Designing a minibinder against bacterial ribosomal protein uS11

The chemical problem at this site on uS11, a protein of the bacterial small ribosomal subunit, was how to cover a surface of mixed character. Its exposed strands carried aromatic and aliphatic side chains among small polar ones such as threonine and serine, with lysine and arginine close by. A binder had to fit that uneven surface while compensating for any polar groups it took out of water.

Target sequence: MAKGKKVKAKVKKKKKLHVPVGRLFVTSTYNNTVITLTDVDGNVLSWSSGGHIGYKGARKATAFSAQQAAEKLIDLALSQFQMKKLSIMSKGPGLGREPVIRSFQGSPIEVTSIKDVTPRPHNGTRDRSIKRK

Starting binder, a 74-residue design with three helices: SERERRERRFLNALQEALEIVAEEEERNGGTFQNERGETIEPDSPEFFREMFRRVAERGSPESREAAREYLASQ

Folding the sequences together gives this model.
Amino acid sequence: MAKGKKVKAKVKKKKKLHVPVGRLFVTSTYNNTVITLTDVDGNVLSWSSGGHIGYKGARKATAFSAQQAAEKLIDLALSQFQMKKLSIMSKGPGLGREPVIRSFQGSPIEVTSIKDVTPRPHNGTRDRSIKRK
Amino acid sequence: SERERRERRFLNALQEALEIVAEEEERNGGTFQNERGETIEPDSPEFFREMFRRVAERGSPESREAAREYLASQ
Repeated sequence: MAKGKKVKAKVKKKKKLHVPVGRLFVTSTYNNTVITLTDVDGNVLSWSSGGHIGYKGARKATAFSAQQAAEKLIDLALSQFQMKKLSIMSKGPGLGREPVIRSFQGSPIEVTSIKDVTPRPHNGTRDRSIKRK
Repeated sequence: SERERRERRFLNALQEALEIVAEEEERNGGTFQNERGETIEPDSPEFFREMFRRVAERGSPESREAAREYLASQ
């Protein structure tokens, strides 16, 4: 009899109740802003969006709705995951980007880095001078 | 690096998911529905999974791959 089930051997541990370091992904379009909270391995812990936070009928991608979505995730990160630090990656037109980033920077969670991966021409500003050795 | 490329693909897939959701909400009077025609609650885990299922079916090649990878890890 084969019993080849071997994936993630010691996965009997509990759910992730303590995630001191995480990542935040901010994705925005003209119609909405979605923010996704993950651990350092990229596993999604929770998410929120400006367009689906009980905001009625109006602009779903407003700065206010993005702020509301951010505040909801900040509360979750602190209360459910005990999060202390996170890094932010963002992409999109930026309508909801600034309110989300400001909300997290004003929170007890330490924002360790902020990256914008918005597409742009592939031009020679590689990290040659930043790489430092 | 591989990690940076995977993260970029994940962000792209999320962006495509938002566009798909917006199109469907416009068609359905402001709601997003599952395969059974039931309205999916905006704050539910089902909403997030369904967004990625649509990207896995209708997204760009790279976004389809990223969506499938996410769904398999859940």

All structures and effects described here came from computational assessment of the interface, and none was measured in an experiment. Each step altered the parent sequence, meaning the best design up to that point, and every change was in the binder.

Step 1. E7Y and F10Y in helix 1, together with D43F in the loop before helix 2, were predicted to be deleterious. In the parent, E7 formed a salt bridge with target R23 and lay against target F25 and M89, F10 touched target F25 and T36, and D43 paired with target K72. The variant could not be placed reliably, so its contacts were unknown. Removing the charge pairs may have mattered, but no single change could be blamed.

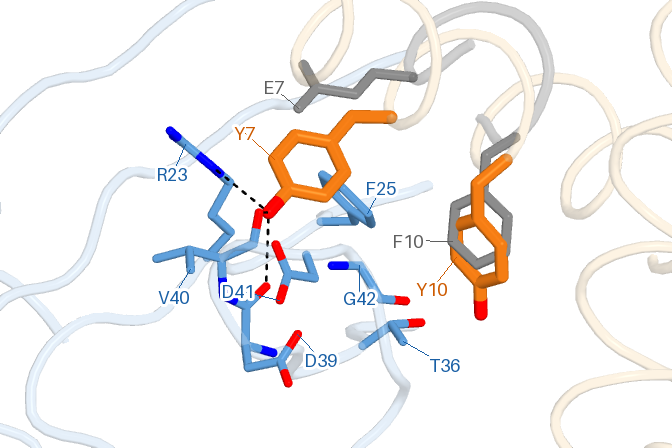
E7Y and F10Y near target R23, F25 and T36, with old side chains in gray, new ones in orange and target residues in blue. Throughout, dashed lines are the polar contacts of just the one model drawn; the discussion ignores those that don't recur across predictions.

Step 2. N12T, in helix 1, was predicted to be neutral. The asparagine had made a hydrogen bond to target K91. Threonine offers a hydroxyl on a shorter, branched side chain, but the modelled arrangement was too uncertain to show whether it reached the lysine. The parent sequence was kept.

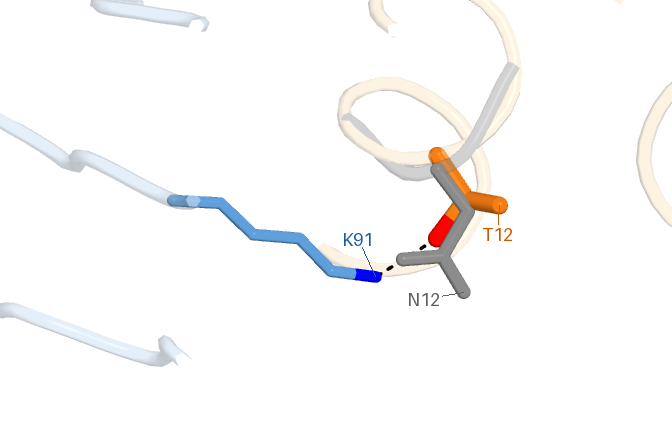
N12T beside target K91.

Step 3. Combining F10Y and V21E in helix 1 with P42H in the loop gave no predicted gain or loss. Y10 kept the contact with target F25 but lost target T36. E21 formed a salt bridge with target K60, where valine had had no consistent partner, and H42 lay against target G51 instead of the proline's neighbor, target H52. A new charge pair may have offset poorer packing, though the effects could not be separated. None of these changes was retained.

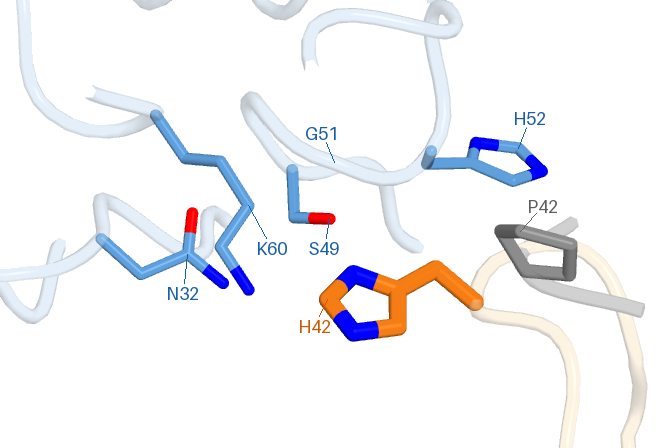
P42H with target G51, H52 and K60 among the surrounding residues.

Step 4. L14I, in helix 1, came out neutral in the prediction and was not adopted at this step. Leucine and isoleucine both rested against target T27, which suggested that this contact tolerated a different branching pattern at the same side-chain volume.

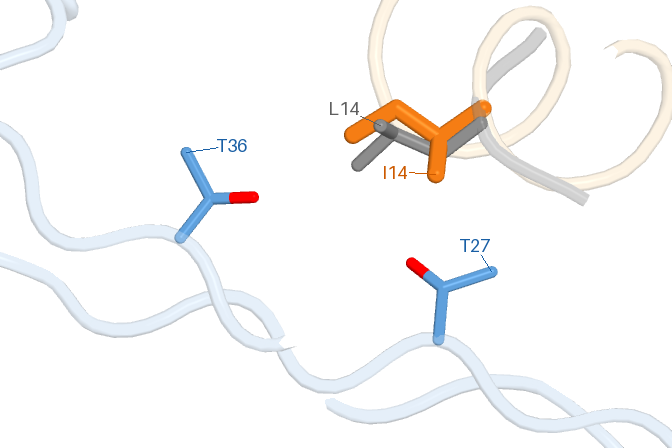
L14I near target T27 and T36.

Step 5. E4N and E7Q in helix 1, with F48W in helix 2, produced a predicted loss. The parent's E4 and E7 had formed salt bridges with target K115 and R23, respectively, while F48 sat against target T36, V44 and W47. No dependable geometry emerged for the variant. Amides cannot supply the charge of the acids, and tryptophan needs more room than phenylalanine, so either kind of change could have contributed.

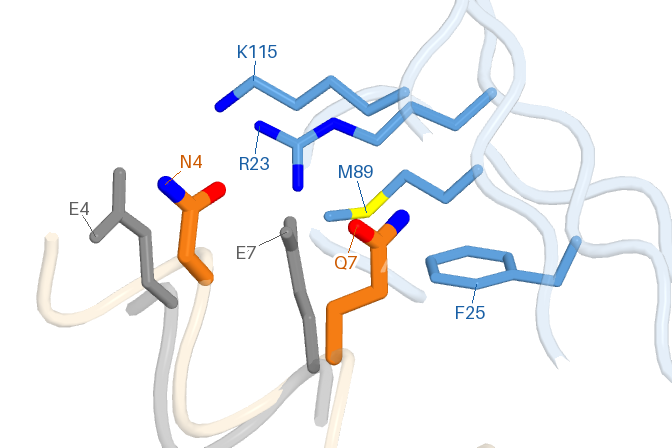
E7Q and E4N, overlaid on the earlier design's pose, with target R23, F25, M89 and K115.

Step 6. The helix 1 changes E7Q, N12Q and A22T were predicted to be neutral as a group. Q7 still lay against target R23, F25 and M89, although without the salt bridge, and Q12 preserved the hydrogen bond to target K91. T22 gave up the alanine's contact with target N31, and elsewhere binder D43 lost its pairing with target K72. Those salt bridges thus seemed dispensable in this background. The parent sequence stayed as it was.

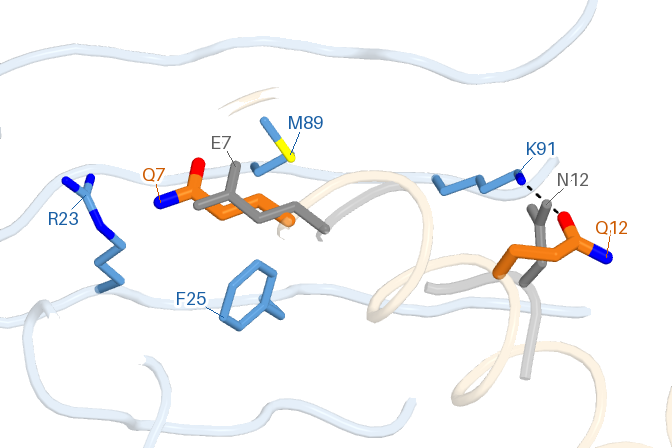
E7Q and N12Q alongside target R23, F25, M89 and K91.

Step 7. F10S and L18G in helix 1, plus F48L in helix 2, were predicted to be deleterious. L18 had covered target T27, T29, N32 and V34, and the phenylalanines had together covered target F25, T36, V44 and W47. Every change removed nonpolar bulk, and glycine also tends to destabilize a helix. Both were plausible causes, but the variant's position on the target remained unresolved.

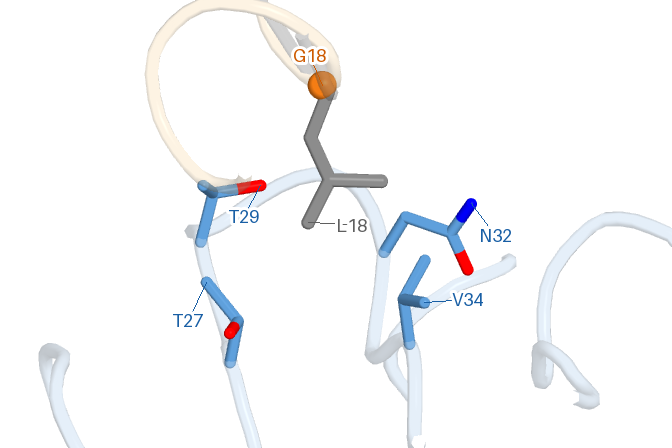
L18G, superimposed on the earlier design's pose, with target T27, T29, N32 and V34.

Step 8. L18I in helix 1, with F47Y and F48M in helix 2, left the prediction essentially level and was not carried forward. In the parent, L18 lay on the strands around target T27 and V34, F47 met target W47 and H52, and F48 also leaned on target W47. These replacements preserved more bulk than those of step 7, which might explain the milder result, although there was no trustworthy model of their contacts.

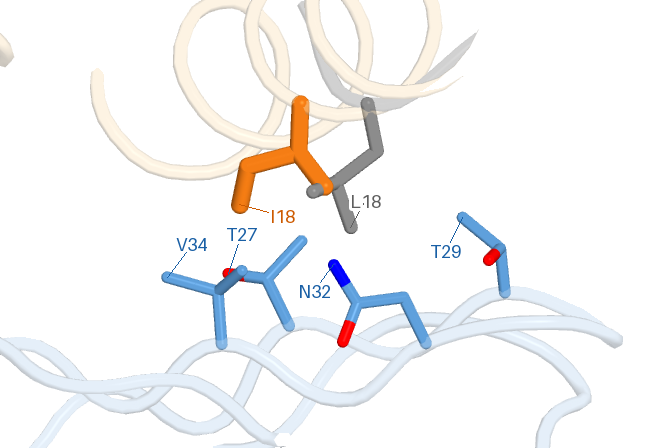
L18I near target T27, T29, N32 and V34.

Step 9. L14I in helix 1, D43L in the loop and P45M in helix 2 brought a large predicted gain. Where D43 had made a salt bridge with target K72, L43 settled against target W47, S48, S49, H52, I53 and K72. M45 reached target V44, whereas the proline had had no stable contact, and I14 stayed on target T27. Binder S44 also gained a backbone hydrogen bond to target W47, while binder L18 lost touch with target T27. Covering the aromatic and aliphatic groups around the loop was a likely source of the gain, but this step alone could not divide the credit. The variant became the parent sequence.

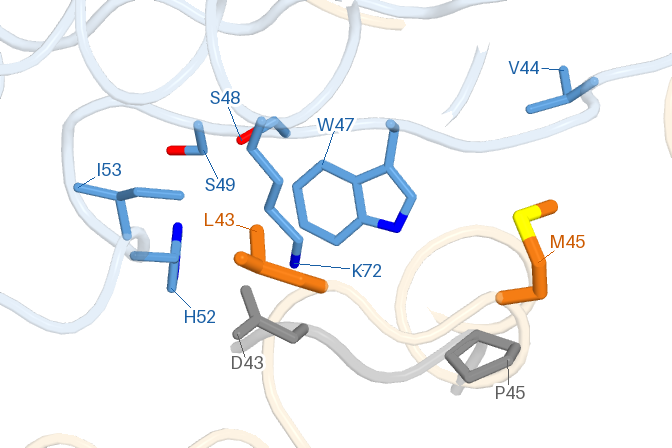
D43L and P45M with target V44, W47, S48, S49, H52, I53 and K72.

Step 10. E25D in helix 1, L43F in the loop and M45K in helix 2 were predicted to be strongly deleterious. E25 had made a hydrogen bond to target H52 and a salt bridge with target K60, L43 had occupied the patch around target W47 and I53, and M45 had touched target V44. The new contacts could not be established. A shorter acid, a bulkier ring and a charge beside a valine were all possible liabilities.

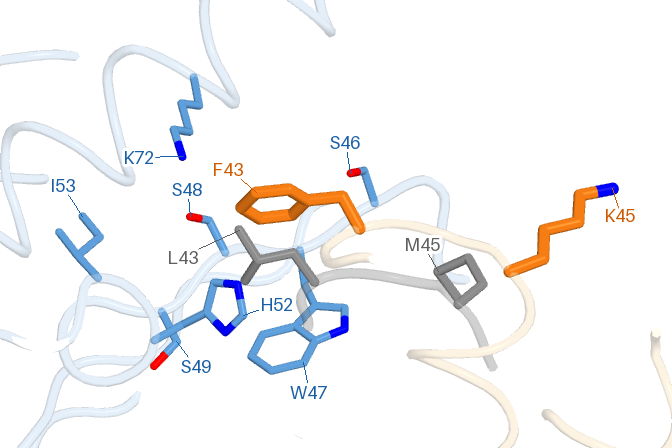
L43F and M45K near target S46, W47, H52, I53 and K72.

Step 11. L43N alone, in the loop, caused a large predicted loss. Asparagine touched target S48 and formed a hydrogen bond to the backbone of target S49, but lacked the leucine's contacts with target W47, H52, I53 and K72. Because the side chains are similar in size, this pointed to nonpolar packing as the value of L43. The new hydrogen bond apparently did not make up for it.

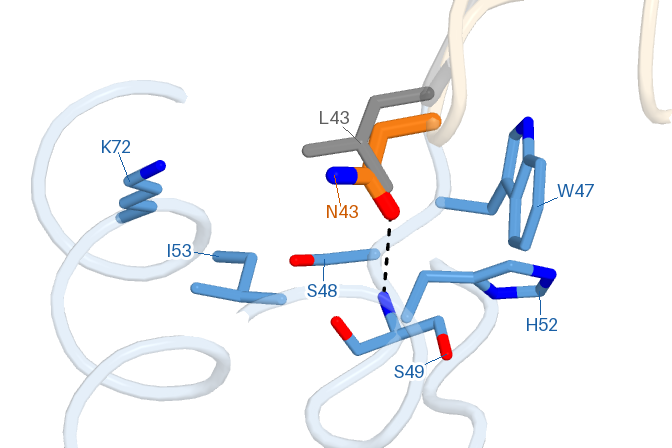
L43N among target W47, S48, S49, H52, I53 and K72.

Step 12. L18M, in helix 1, was predicted to be strongly beneficial. In this parent the leucine touched only target V34, whereas methionine extended across target T27, T29, N32 and V34. Binder R8 also gained contact with target V117, and binder L43 made a backbone hydrogen bond to target W47. The flexible, unbranched methionine probably followed this surface of small side chains better than leucine did. M18 was carried forward into the new parent sequence.

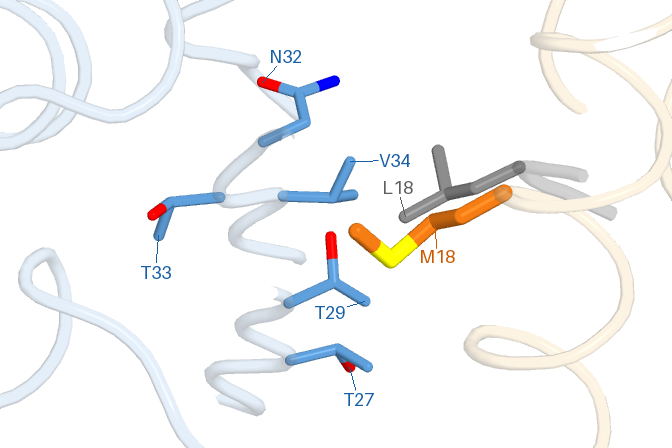
L18M with target T27, T29, N32, T33 and V34.

Step 13. The helix 1 change E25L led to a predicted loss. The glutamate's hydrogen bond to target H52 gave way to leucine packing against target I53. Binder M18 and V21 also picked up target I53, but binder P42 shifted from target H52 to G54, and binder L43 lost target H52 and I53. The added nonpolar contacts seemed to come at the expense of the loop's fit, so E25 stayed.

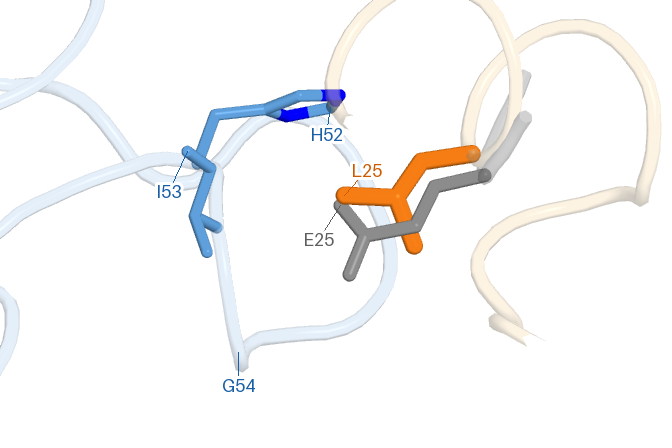
E25L beside target H52, I53 and G54.

Step 14. F48P, in helix 2, was predicted to be highly deleterious. It removed the ring that had rested on target T36, V44 and W47, and no reliable complex was obtained. Proline also lacks the backbone NH used in helical hydrogen bonding, so distortion of the helix may have added to the loss of packing.

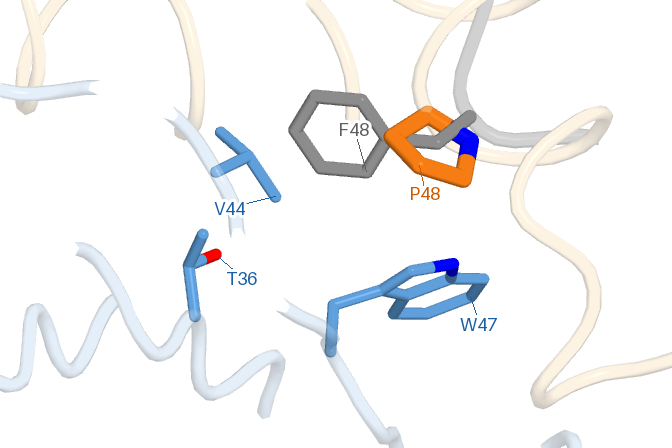
F48P near target T36, V44 and W47.

Step 15. F10Y on its own, in helix 1, gave a large predicted loss. As in step 3, tyrosine kept target F25 but lost target T36. Its hydroxyl may have been hard to accommodate where the phenylalanine ring met the strands. The neutral result in step 3 suggested that this cost was either masked by the accompanying changes or smaller in the earlier parent.

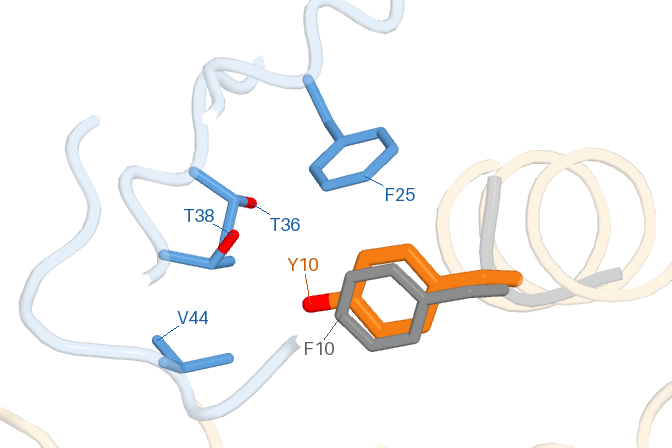
F10Y with target F25, T36, T38 and V44.

Step 16. For I14W, in helix 1, the prediction was strongly deleterious. Isoleucine had fitted against target T27 and V34, and the tryptophan variant could not be positioned with any certainty. Since leucine and isoleucine had been interchangeable earlier, the simplest inference was that an indole was too large for the space between helix and strands.

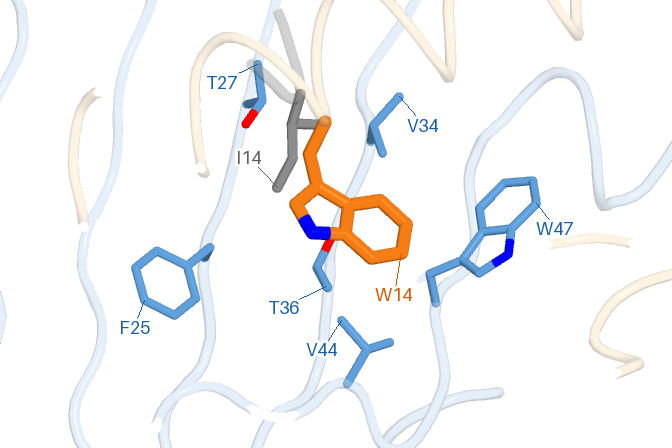
I14W amid target F25, T27, V34, T36, V44 and W47.

Step 17. R3I and E4D in helix 1, with P42L in the loop, resulted in a large predicted loss. R3 had donated a hydrogen bond to the backbone of target V40, while I3 found no lasting partner. D4 kept the salt bridge with target K115, and L42 only grazed target H52, against which the proline had packed. The contacts made positions 3 and 42 the likelier causes, but neither was tested alone.

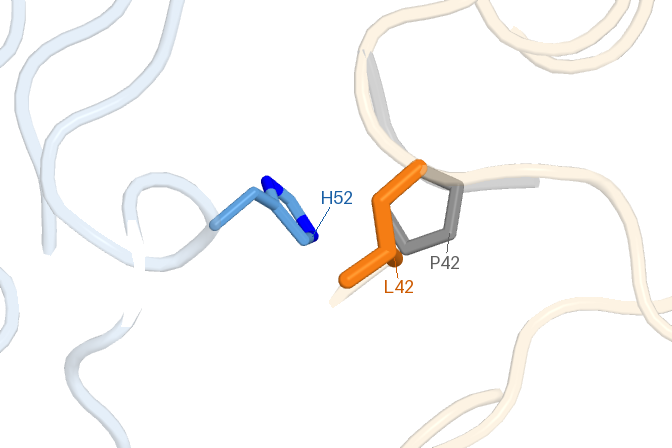
P42L next to target H52.

Step 18. I14T and Q15I in helix 1, along with M45F in helix 2, were predicted to be neutral. T14 held on to target T27 but lost target V34. I15 kept target T27 and replaced the glutamine's hydrogen bond to target K91 with packing against that lysine. F45 merely brushed target W47, where methionine had touched target V44. The contacts did not clearly explain why these losses were tolerated, and the parent sequence was retained.

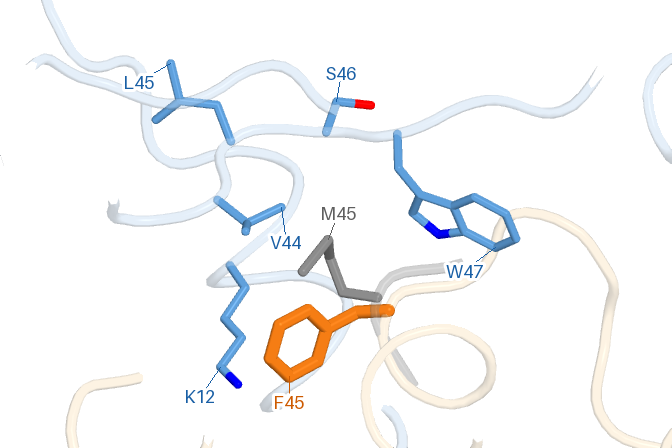
M45F near target V44, L45, S46 and W47.

Step 19. Q15E in helix 1, with S63A and A66G in helix 3, was predicted to be beneficial. E15 remained against target T27 and turned the hydrogen bond with target K91 into a salt bridge, adding a complementary charge with little change in shape. Positions 63 and 66 had no persistent target contact before or after. The salt bridge was the most visible explanation, although an indirect effect of the helix 3 changes could not be excluded. All three were kept.

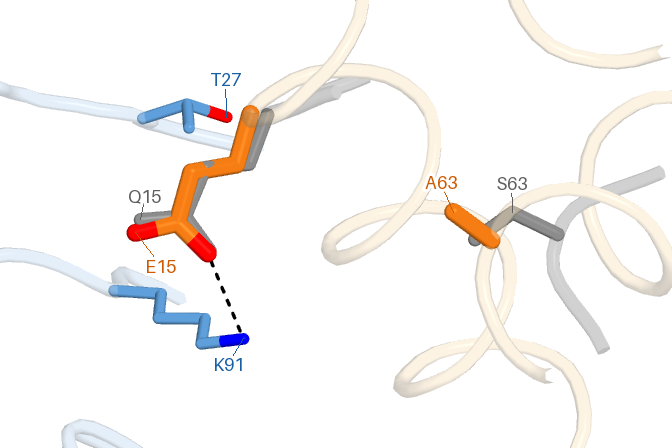
Q15E and S63A, shown with target T27 and K91.

The best design overall was the product of step 19. It carried L14I, Q15E, L18M, D43L, P45M, S63A and A66G, and showed a large predicted gain over the start, with a confidently modelled interface.

Final binder sequence: SERERRERRFLNAIEEAMEIVAEEEERNGGTFQNERGETIEPLSMEFFREMFRRVAERGSPEAREGAREYLASQ

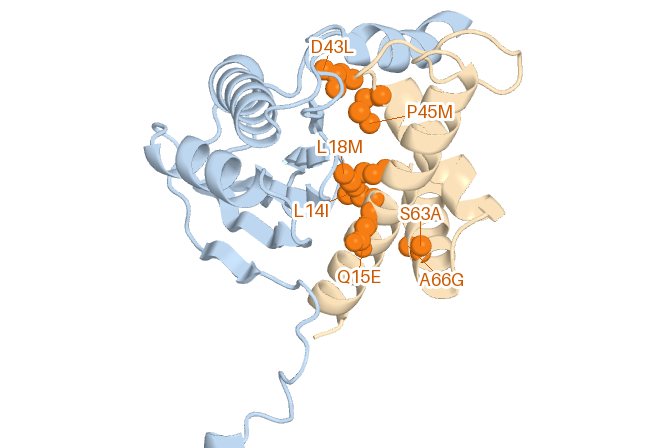
The whole final complex, with the target in pale blue, the binder in pale orange and side chains that differ from the start as orange spheres.

For this target, the predictions favored well-fitted nonpolar side chains supported by polar partners. The clearest cases were binder position 43, where leucine covered the patch around target W47, H52 and I53, and position 18, where methionine spanned target T27, T29, N32, T33 and V34. They also favored phenylalanine at binder position 10 against target F25 and T36, a medium-sized side chain such as isoleucine at 14, and nonpolar bulk such as phenylalanine at 48 against target T36, V44 and W47.

Among polar residues, the predictions favored keeping binder E25 beside target H52. Support for binder E15 opposite target K91, and for retaining binder R3 and P42, came only from grouped changes and was less certain. The choices to avoid, by the same predictions, were a small polar residue at binder position 43, tyrosine at 10, tryptophan at 14, proline at 48 and leucine at 25, where extra nonpolar contact came with a poorer fit of the loop.